Student: What chemical problem does this site on the IrrE N-terminal-like domain-containing protein from Clostridia pose for a nanobody?

Tutor: Its strands display greasy side chains, bordered by loops that mix hydrophobic and charged ones. A binder has to cover the former while accommodating the charges. Every structure and binding outcome here is a computational estimate, and none has been measured.

Student: The target sequence is: MTYIREAEKIANKYNTRNPVEIAKNMDISVVYLPFDELYGMACSLGKYRLIGVNSGLDEPIQRLVIAHELGHFVLHPEGNFFFILNETMFYSKFEYQANMFAIGLCYGEEVARYDYVREIASGKIENLCKIL

The starting nanobody, numbered sequentially rather than by an antibody scheme, is: QVQLQESGGGLVQAGSSLRLACAATGSPFSIFLGGWYRQAPGKQRGMVAIIPQDGSTFYADSVKGRFTISRDNAKNTVYLQMNSLKPEDTATYYCHAFVADASLRSSNLYSYWGQGTQVTVSS

Here is the predicted structure of the unmutated complex.
């Protein structure tokens, strides 16, 4: 609920739902790297903020991964951090919150409120692309 | 201007160890994200290990327990210790770094790749 509202605030603030454009406006560097099994990462140290995304993913999945990593910067802004996204990380509370932020950002608040969407958000991030 | 200089590659027998080094030279301020990637003939370049500035590490499954990435911030150098080498580890190894470049006096990070160093592991 709070996570979806924060996504709506960000979309309104920057007048876009495109996570790449939002990252640019937030001065967060986005880099595409050949990660293999890693989907993405978020790293913050002092004034430097970075999102890494797997260059081998299809564009819709890359967009959702970038939105997920943005969720860490918006929802979890407590100093320095390093988050990774792979299939084993989907069960943590922080990763669930980042998934719900990404859904709210990319698909809007109304879609993010459906129970089946929330259930899928507890799983693999690419399942959201297949359903939505 | 920053350059990445790779060293430590070579031809070794299976079971041997090698240590790769990637030194950032020129006007580097700090390596924000360092990493090693490899490319075997006929394959795409893929991640081996990455190490952000806070010292956290992440490894490809194929090298976990055998390879260790580390960094020396005073030397602006990233290392890859490769133990228990196998023939399937044969590849060109590339260093990548996201760097805060002191000569630019910017809040931006800049991406640099090394030229690659060959690692060949024989049976």
């Amino acid at each position: 609920m709070t996570y979806i509202r924060e996504a709506e605030k960000i979309a309104n603030k920057y007048n876009t739902r495109n996570p790449v454009e939002i990252a640019k406006n937030m001065d967060i560097s986005v880099v595409y790297l050949p990660f293999d099994e890693l989907y993405g990462m978020a790293c913050s140290l002092g004034k430097y903020r970075l999102i890494g995304v797997n260059s081998g993913l299809d564009e819709p999945i890359q967009r959702l991964v970038i939105a997920h990593e943005l969720g860490h910067f918006v929802l979890h802004p407590e100093g320095n951090f390093f988050f990774i996204l792979n299939e084993t990380m989907f069960y943590s509370k922080f990763e669930y919150q980042a998934n719900m932020f990404a859904i709210g950002l990319c698909y809007g608040e109304e879609v993010a409120r459906y129970d089946y969407v929330r259930e899928i958000a507890s799983g693999k991030i690419e399942n959201l692309c297949k359903i939505l | 201007q920053v350059q990445l200089q790779e060293s430590g590659g070579g031809l070794v027998q299976a079971g041997s160890s090698l240590r790769l080094a990637c030194a950032a030279t020129g006007s580097p301020f700090s390596i924000f994200l360092g990493g090693w990637y490899r490319q075997a003939p006929g394959k795409q370049r893929g991640m081996v290990a990455i190490i952000p500035q806070d010292g956290s590490t992440f490894y490809a499954d194929s090298v976990k327990g055998r390879f260790t990435i580390s960094r020396d911030n005073a030397k602006n150098t990233v290392y890859l210790q490769m133990n228990s080498l196998k023939p399937e580890d044969t590849a060109t190894y590339y260093c990548h770094a996201f760097v805060a470049d002191a000569s630019l006096r910017s809040s931006n990070l800049y991406s640099y790749w090394g030229q690659g160093t060959q690692v060949t592991v024989s049976s």

Does F32N, in the nanobody's CDR1, give the target a stronger partner?

Tutor: No, a weaker one is predicted. F32 nestles against the target's C43, L45, Y48 and L50, whereas the N32 variant has no reliable pose. A small polar amide probably cannot cover that hydrophobic cluster.

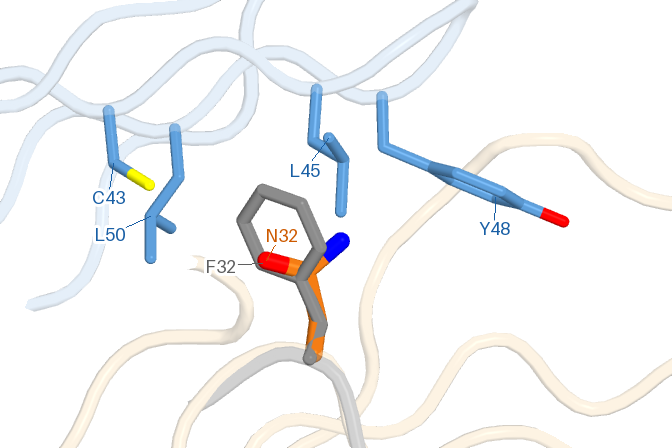
F32N laid onto the earlier pose near target C43, L45, Y48 and L50, with the old side chain gray, the new one orange and target residues blue. Throughout, dashed lines are the polar contacts of just the one model drawn; a bond that most other predictions lack is treated as absent in the text.

Student: How is binding affected by H96D, in CDR3?

Tutor: Negatively, in the prediction. H96 rests on the target's L33, and with aspartate the complex cannot be placed with confidence. Burying a carboxylate against leucine is likely costly.

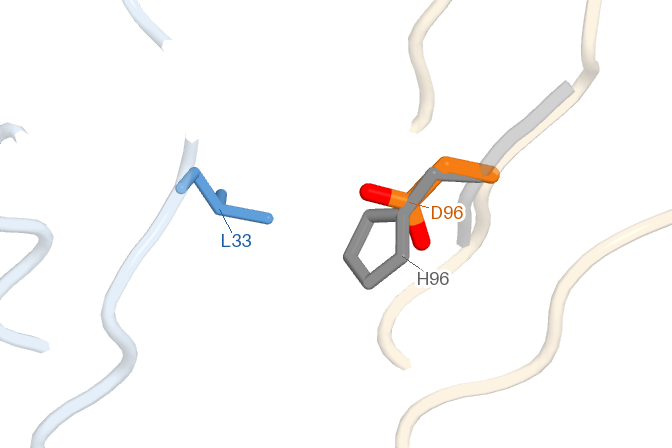
H96D laid onto the earlier pose beside target L33.

Student: What would you expect H96M to do?

Tutor: Probably weaken binding. Methionine should suit the target's L33, yet no dependable pose emerges. Charge alone cannot explain both losses here, so histidine's shape or hydrogen bonding may matter.

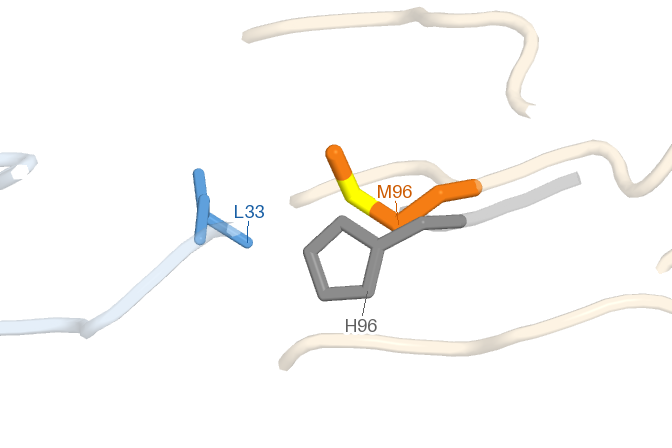
H96M beside target L33.

Student: Does F32R make a stronger partner?

Tutor: No, the prediction is weaker, with an uncertain pose. Arginine trades the ring lying on the target's C43, L45, Y48 and L50 for a flexible, charged chain, presumably a poor fit.

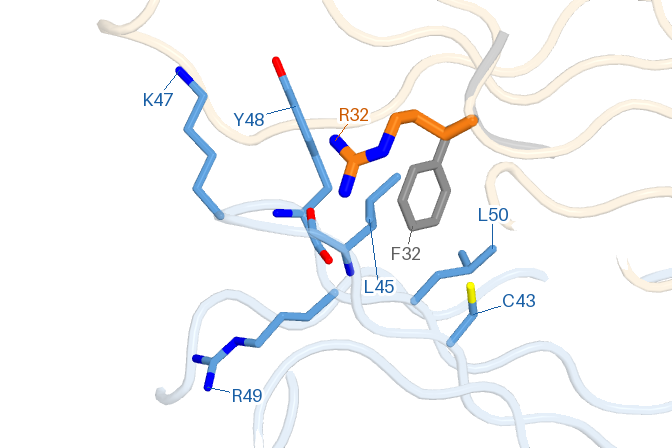
F32R laid onto the earlier pose near target C43, L45, K47, Y48, R49 and L50.

Student: How does L33F, in the nanobody's CDR1, affect predicted binding?

Tutor: It doesn't, really. Leucine touches the target's M41, and phenylalanine also reaches L50 and F82. The ring fits, but its added contacts bring no clear advantage, so the parent sequence keeps leucine.

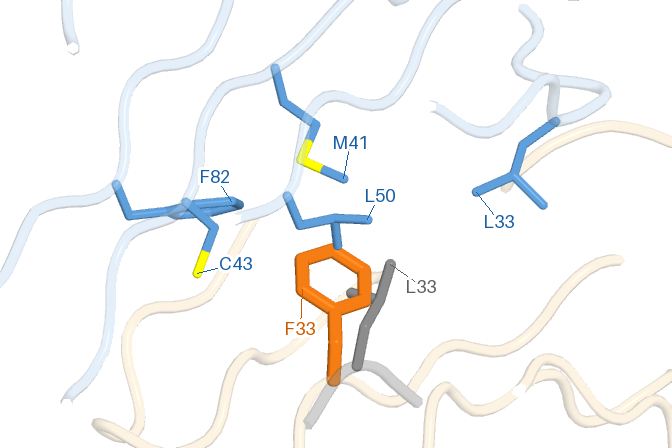
L33F among target L33, M41, C43, L50 and F82.

Student: What would you expect from I50T, in the nanobody's CDR2?

Tutor: Probably weaker binding. I50 only grazes the target's M41, yet threonine leaves no trustworthy pose. So light a contact hardly explains this; isoleucine may also support the nanobody's own binding surface.

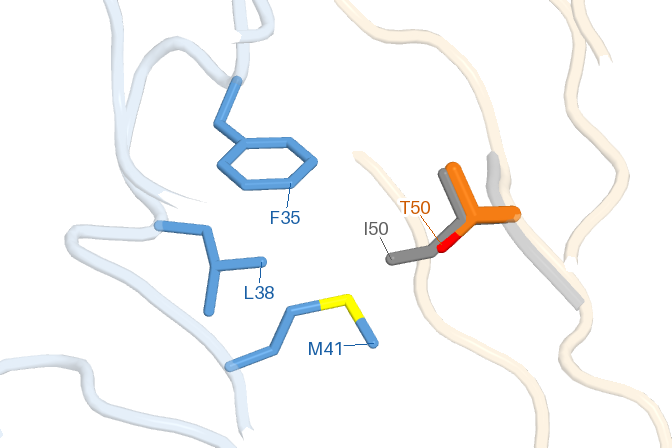
I50T laid onto the earlier pose near target F35, L38 and M41.

Student: Does F32E give the target a stronger partner?

Tutor: No, a weaker one is expected, with no convincing pose to replace the packing on the target's C43, L45, Y48 and L50. Both charges fare poorly, suggesting that the cluster prefers a nonpolar neighbour.

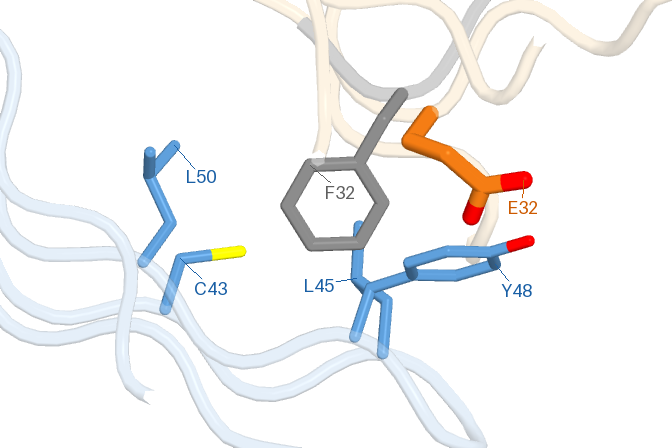
F32E near target C43, L45, Y48 and L50.

Student: How is binding affected by S56F, in CDR2?

Tutor: Hardly at all, as modelled. Serine brushes the target's F82, while phenylalanine settles against it, and the nanobody's L109 gains contact with target L50. Pairing aromatic rings is reasonable chemistry, but earns nothing evident here, and serine stays.

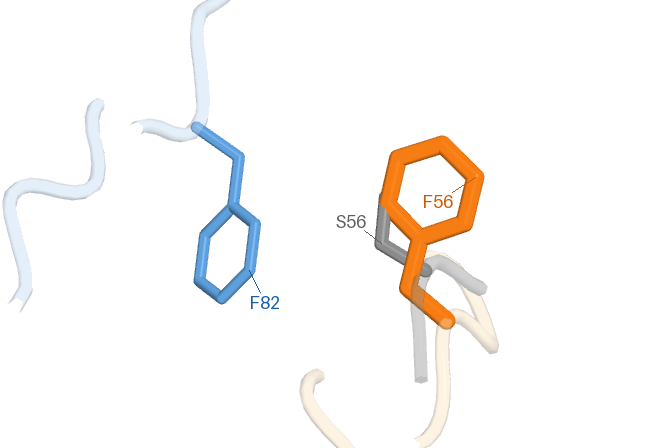
S56F beside target F82.

Student: What might the nanobody's L33D do to binding strength?

Tutor: Probably reduce it. Leucine meets the target's M41, whereas the aspartate variant cannot be positioned reliably. A carboxylate would likely shed water there without finding a compensating partner.

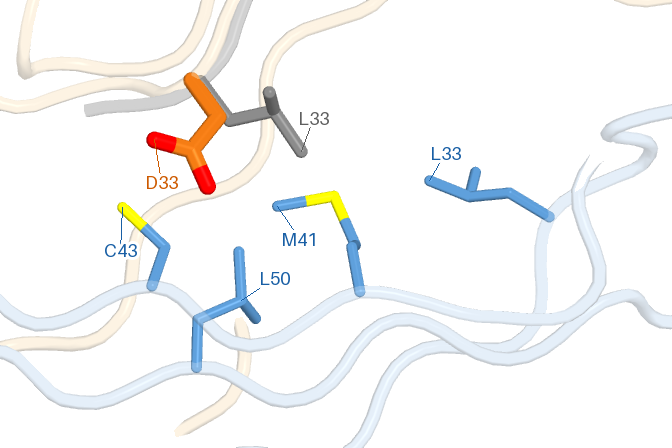
L33D laid onto the earlier pose near target L33, M41, C43 and L50.

Student: Does L109I, in CDR3, make a stronger partner?

Tutor: No, an equivalent one is predicted. Both isomers lean on the target's Y48. Elsewhere, the nanobody's M47 picks up target L38 and its F98 picks up target L33, without clear benefit. Either branching pattern seems acceptable, and leucine remains.

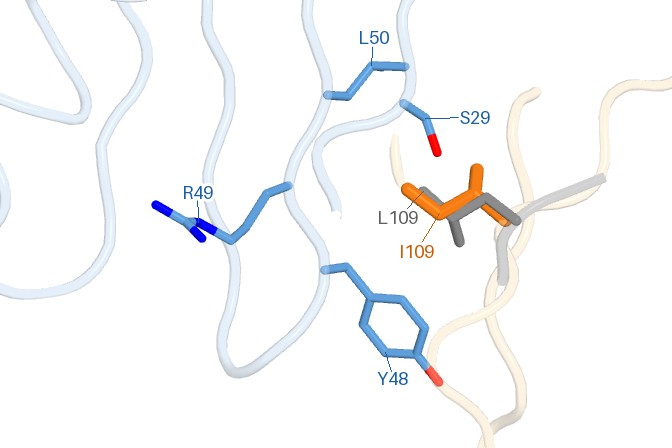
L109I near target S29, Y48, R49 and L50.

Student: How is binding affected by F32H?

Tutor: Negatively, by prediction, and the pose is again unresolved. Histidine keeps an aromatic ring, but a smaller, more polar one. The target's C43, L45, Y48 and L50 apparently need hydrophobic bulk as well as flatness.

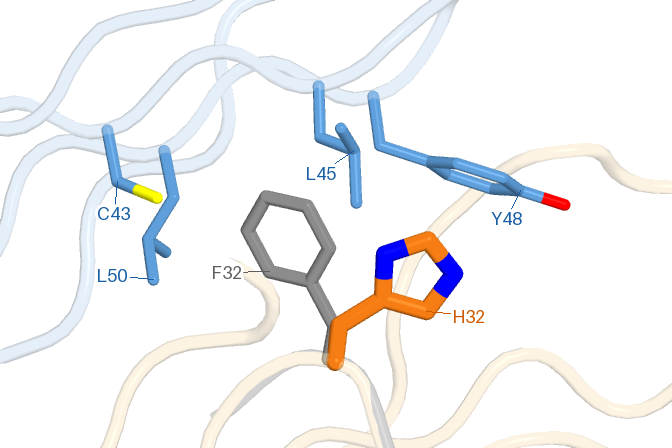
F32H laid onto the earlier pose near target C43, L45, Y48 and L50.

Student: What would you expect the nanobody's L33Y to do?

Tutor: Probably weaken binding. In place of leucine's contact with the target's M41, there is no credible pose. Since phenylalanine is tolerated, the added hydroxyl is the likely trouble, through crowding or burial of a polar group.

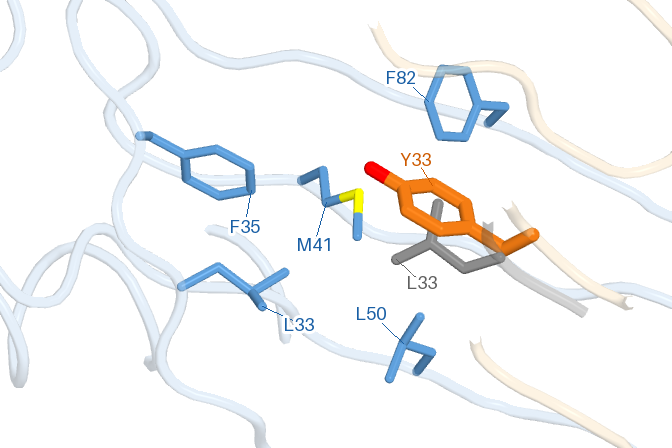
L33Y near target L33, F35, M41, L50 and F82.

Student: Does A100I, in CDR3, give the target a stronger partner?

Tutor: Yes, a far stronger one is predicted. Alanine and isoleucine both contact the target's Y48, so no new partner explains the gain. The larger branched side chain plausibly covers that ring more fully. This variant becomes the parent sequence.

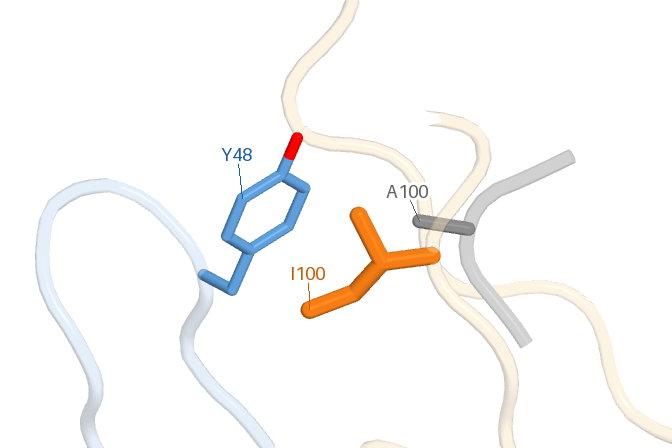
A100I beside target Y48.

Student: How does F58Y, in CDR2, affect that parent sequence's binding?

Tutor: It makes little predicted difference. F58 now lies against the target's L38, I84 and N86; tyrosine keeps the first two and loses N86. Retaining the hydrophobic contacts appears sufficient, and phenylalanine stays.

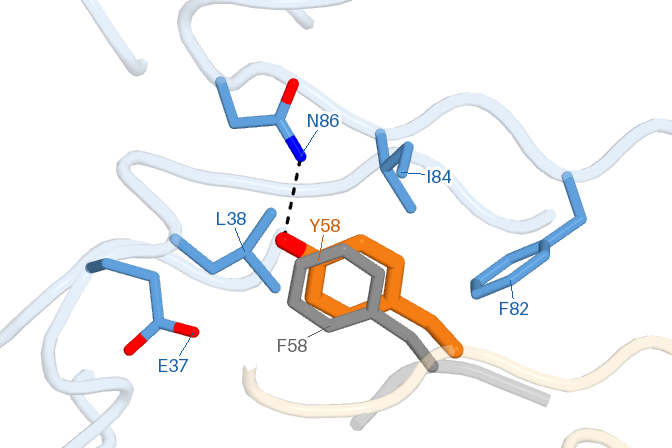
F58Y near target E37, L38, F82, I84 and N86.

Student: What would you expect F98L, in CDR3, to do?

Tutor: Probably strengthen binding. Leucine keeps phenylalanine's contacts with the target's V31 and L50, while the surroundings shift. The nanobody's D54 takes over from Q53 against target L45, and its S56 meets target F82. Its L33 loses target M41, and its S107 no longer packs against target K47. A smaller side chain may let the surfaces settle better, though the contacts don't single out a cause. The parent sequence now carries both A100I and F98L.

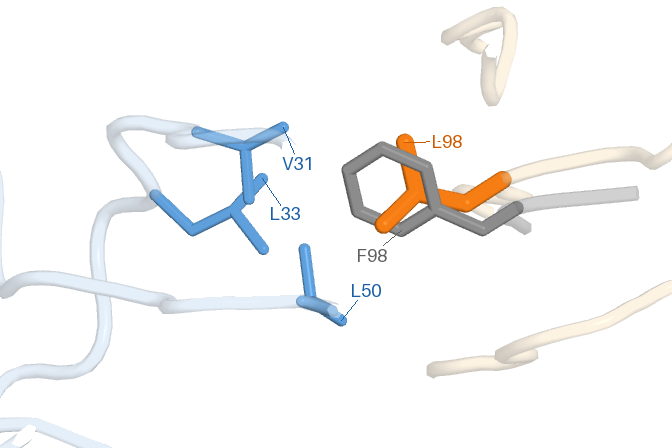
F98L near target V31, L33 and L50.

Student: Does I100S make a stronger partner than that?

Tutor: No, a weaker one is computed. Serine still touches the target's Y48, and the nanobody's L33 and D61 gain packing with target M41 and E37, respectively. Those additions apparently cannot offset the loss of hydrophobic surface against the ring.

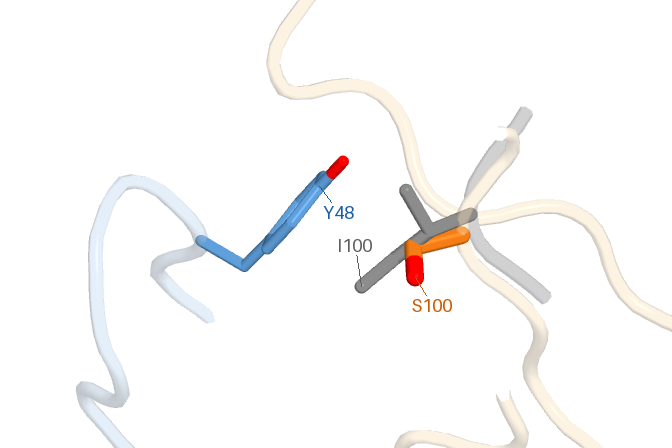
I100S beside target Y48.

Student: How is binding affected by I100L?

Tutor: Negatively, in the model. Leucine also meets the target's Y48, but the nanobody's L109 loses that contact, and Q53 displaces D54 against target L45. The isomers are equally large, so isoleucine's branching near the backbone probably gives the better fit. I100 stays.

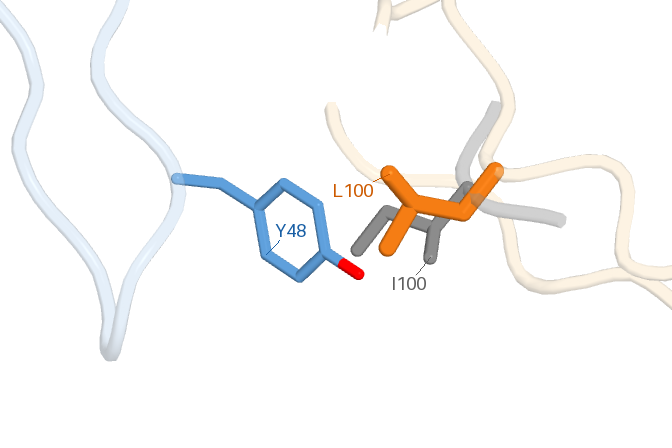
I100L beside target Y48.

Student: Which design comes out best overall?

Tutor: The one with A100I and F98L. It is predicted to bind far better than the start, although its modelled interface is only moderately confident.

Its sequence is: QVQLQESGGGLVQAGSSLRLACAATGSPFSIFLGGWYRQAPGKQRGMVAIIPQDGSTFYADSVKGRFTISRDNAKNTVYLQMNSLKPEDTATYYCHALVIDASLRSSNLYSYWGQGTQVTVSS

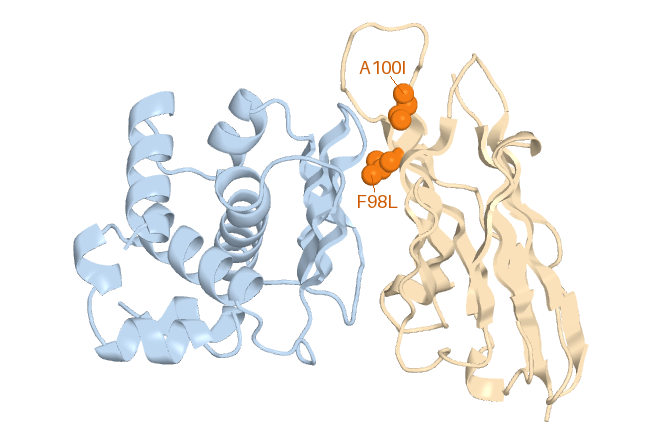
The whole final complex, with the target pale blue, the nanobody pale orange and the side chains changed by A100I and F98L as orange spheres.

Student: So what does this target want from a binder?

Tutor: The predictions favor well-fitted hydrophobic side chains over its strands. On the nanobody, that means F32 against the target's C43, L45, Y48 and L50, isoleucine at 100 against Y48, and leucine at 98 against V31 and L50. They also favor keeping the nanobody's I50, and its H96 against target L33.

There is more latitude at nanobody position 58, which accepts phenylalanine or tyrosine, at 109, which accepts leucine or isoleucine, and at 33, which accepts leucine or phenylalanine. The framework's Y37, R45 and W113 pack around target P34, while M47 makes a backbone hydrogen bond to it, though no trial tests those positions.

The replacements to avoid, as predicted, are polar or charged residues at nanobody position 32, aspartate or tyrosine at 33, threonine at 50, aspartate or methionine at 96, and serine or leucine at 100. Extra bulk at 33 or 56 adds contact without a clear predicted gain, so choose each side chain for how its shape fits the surface beneath it.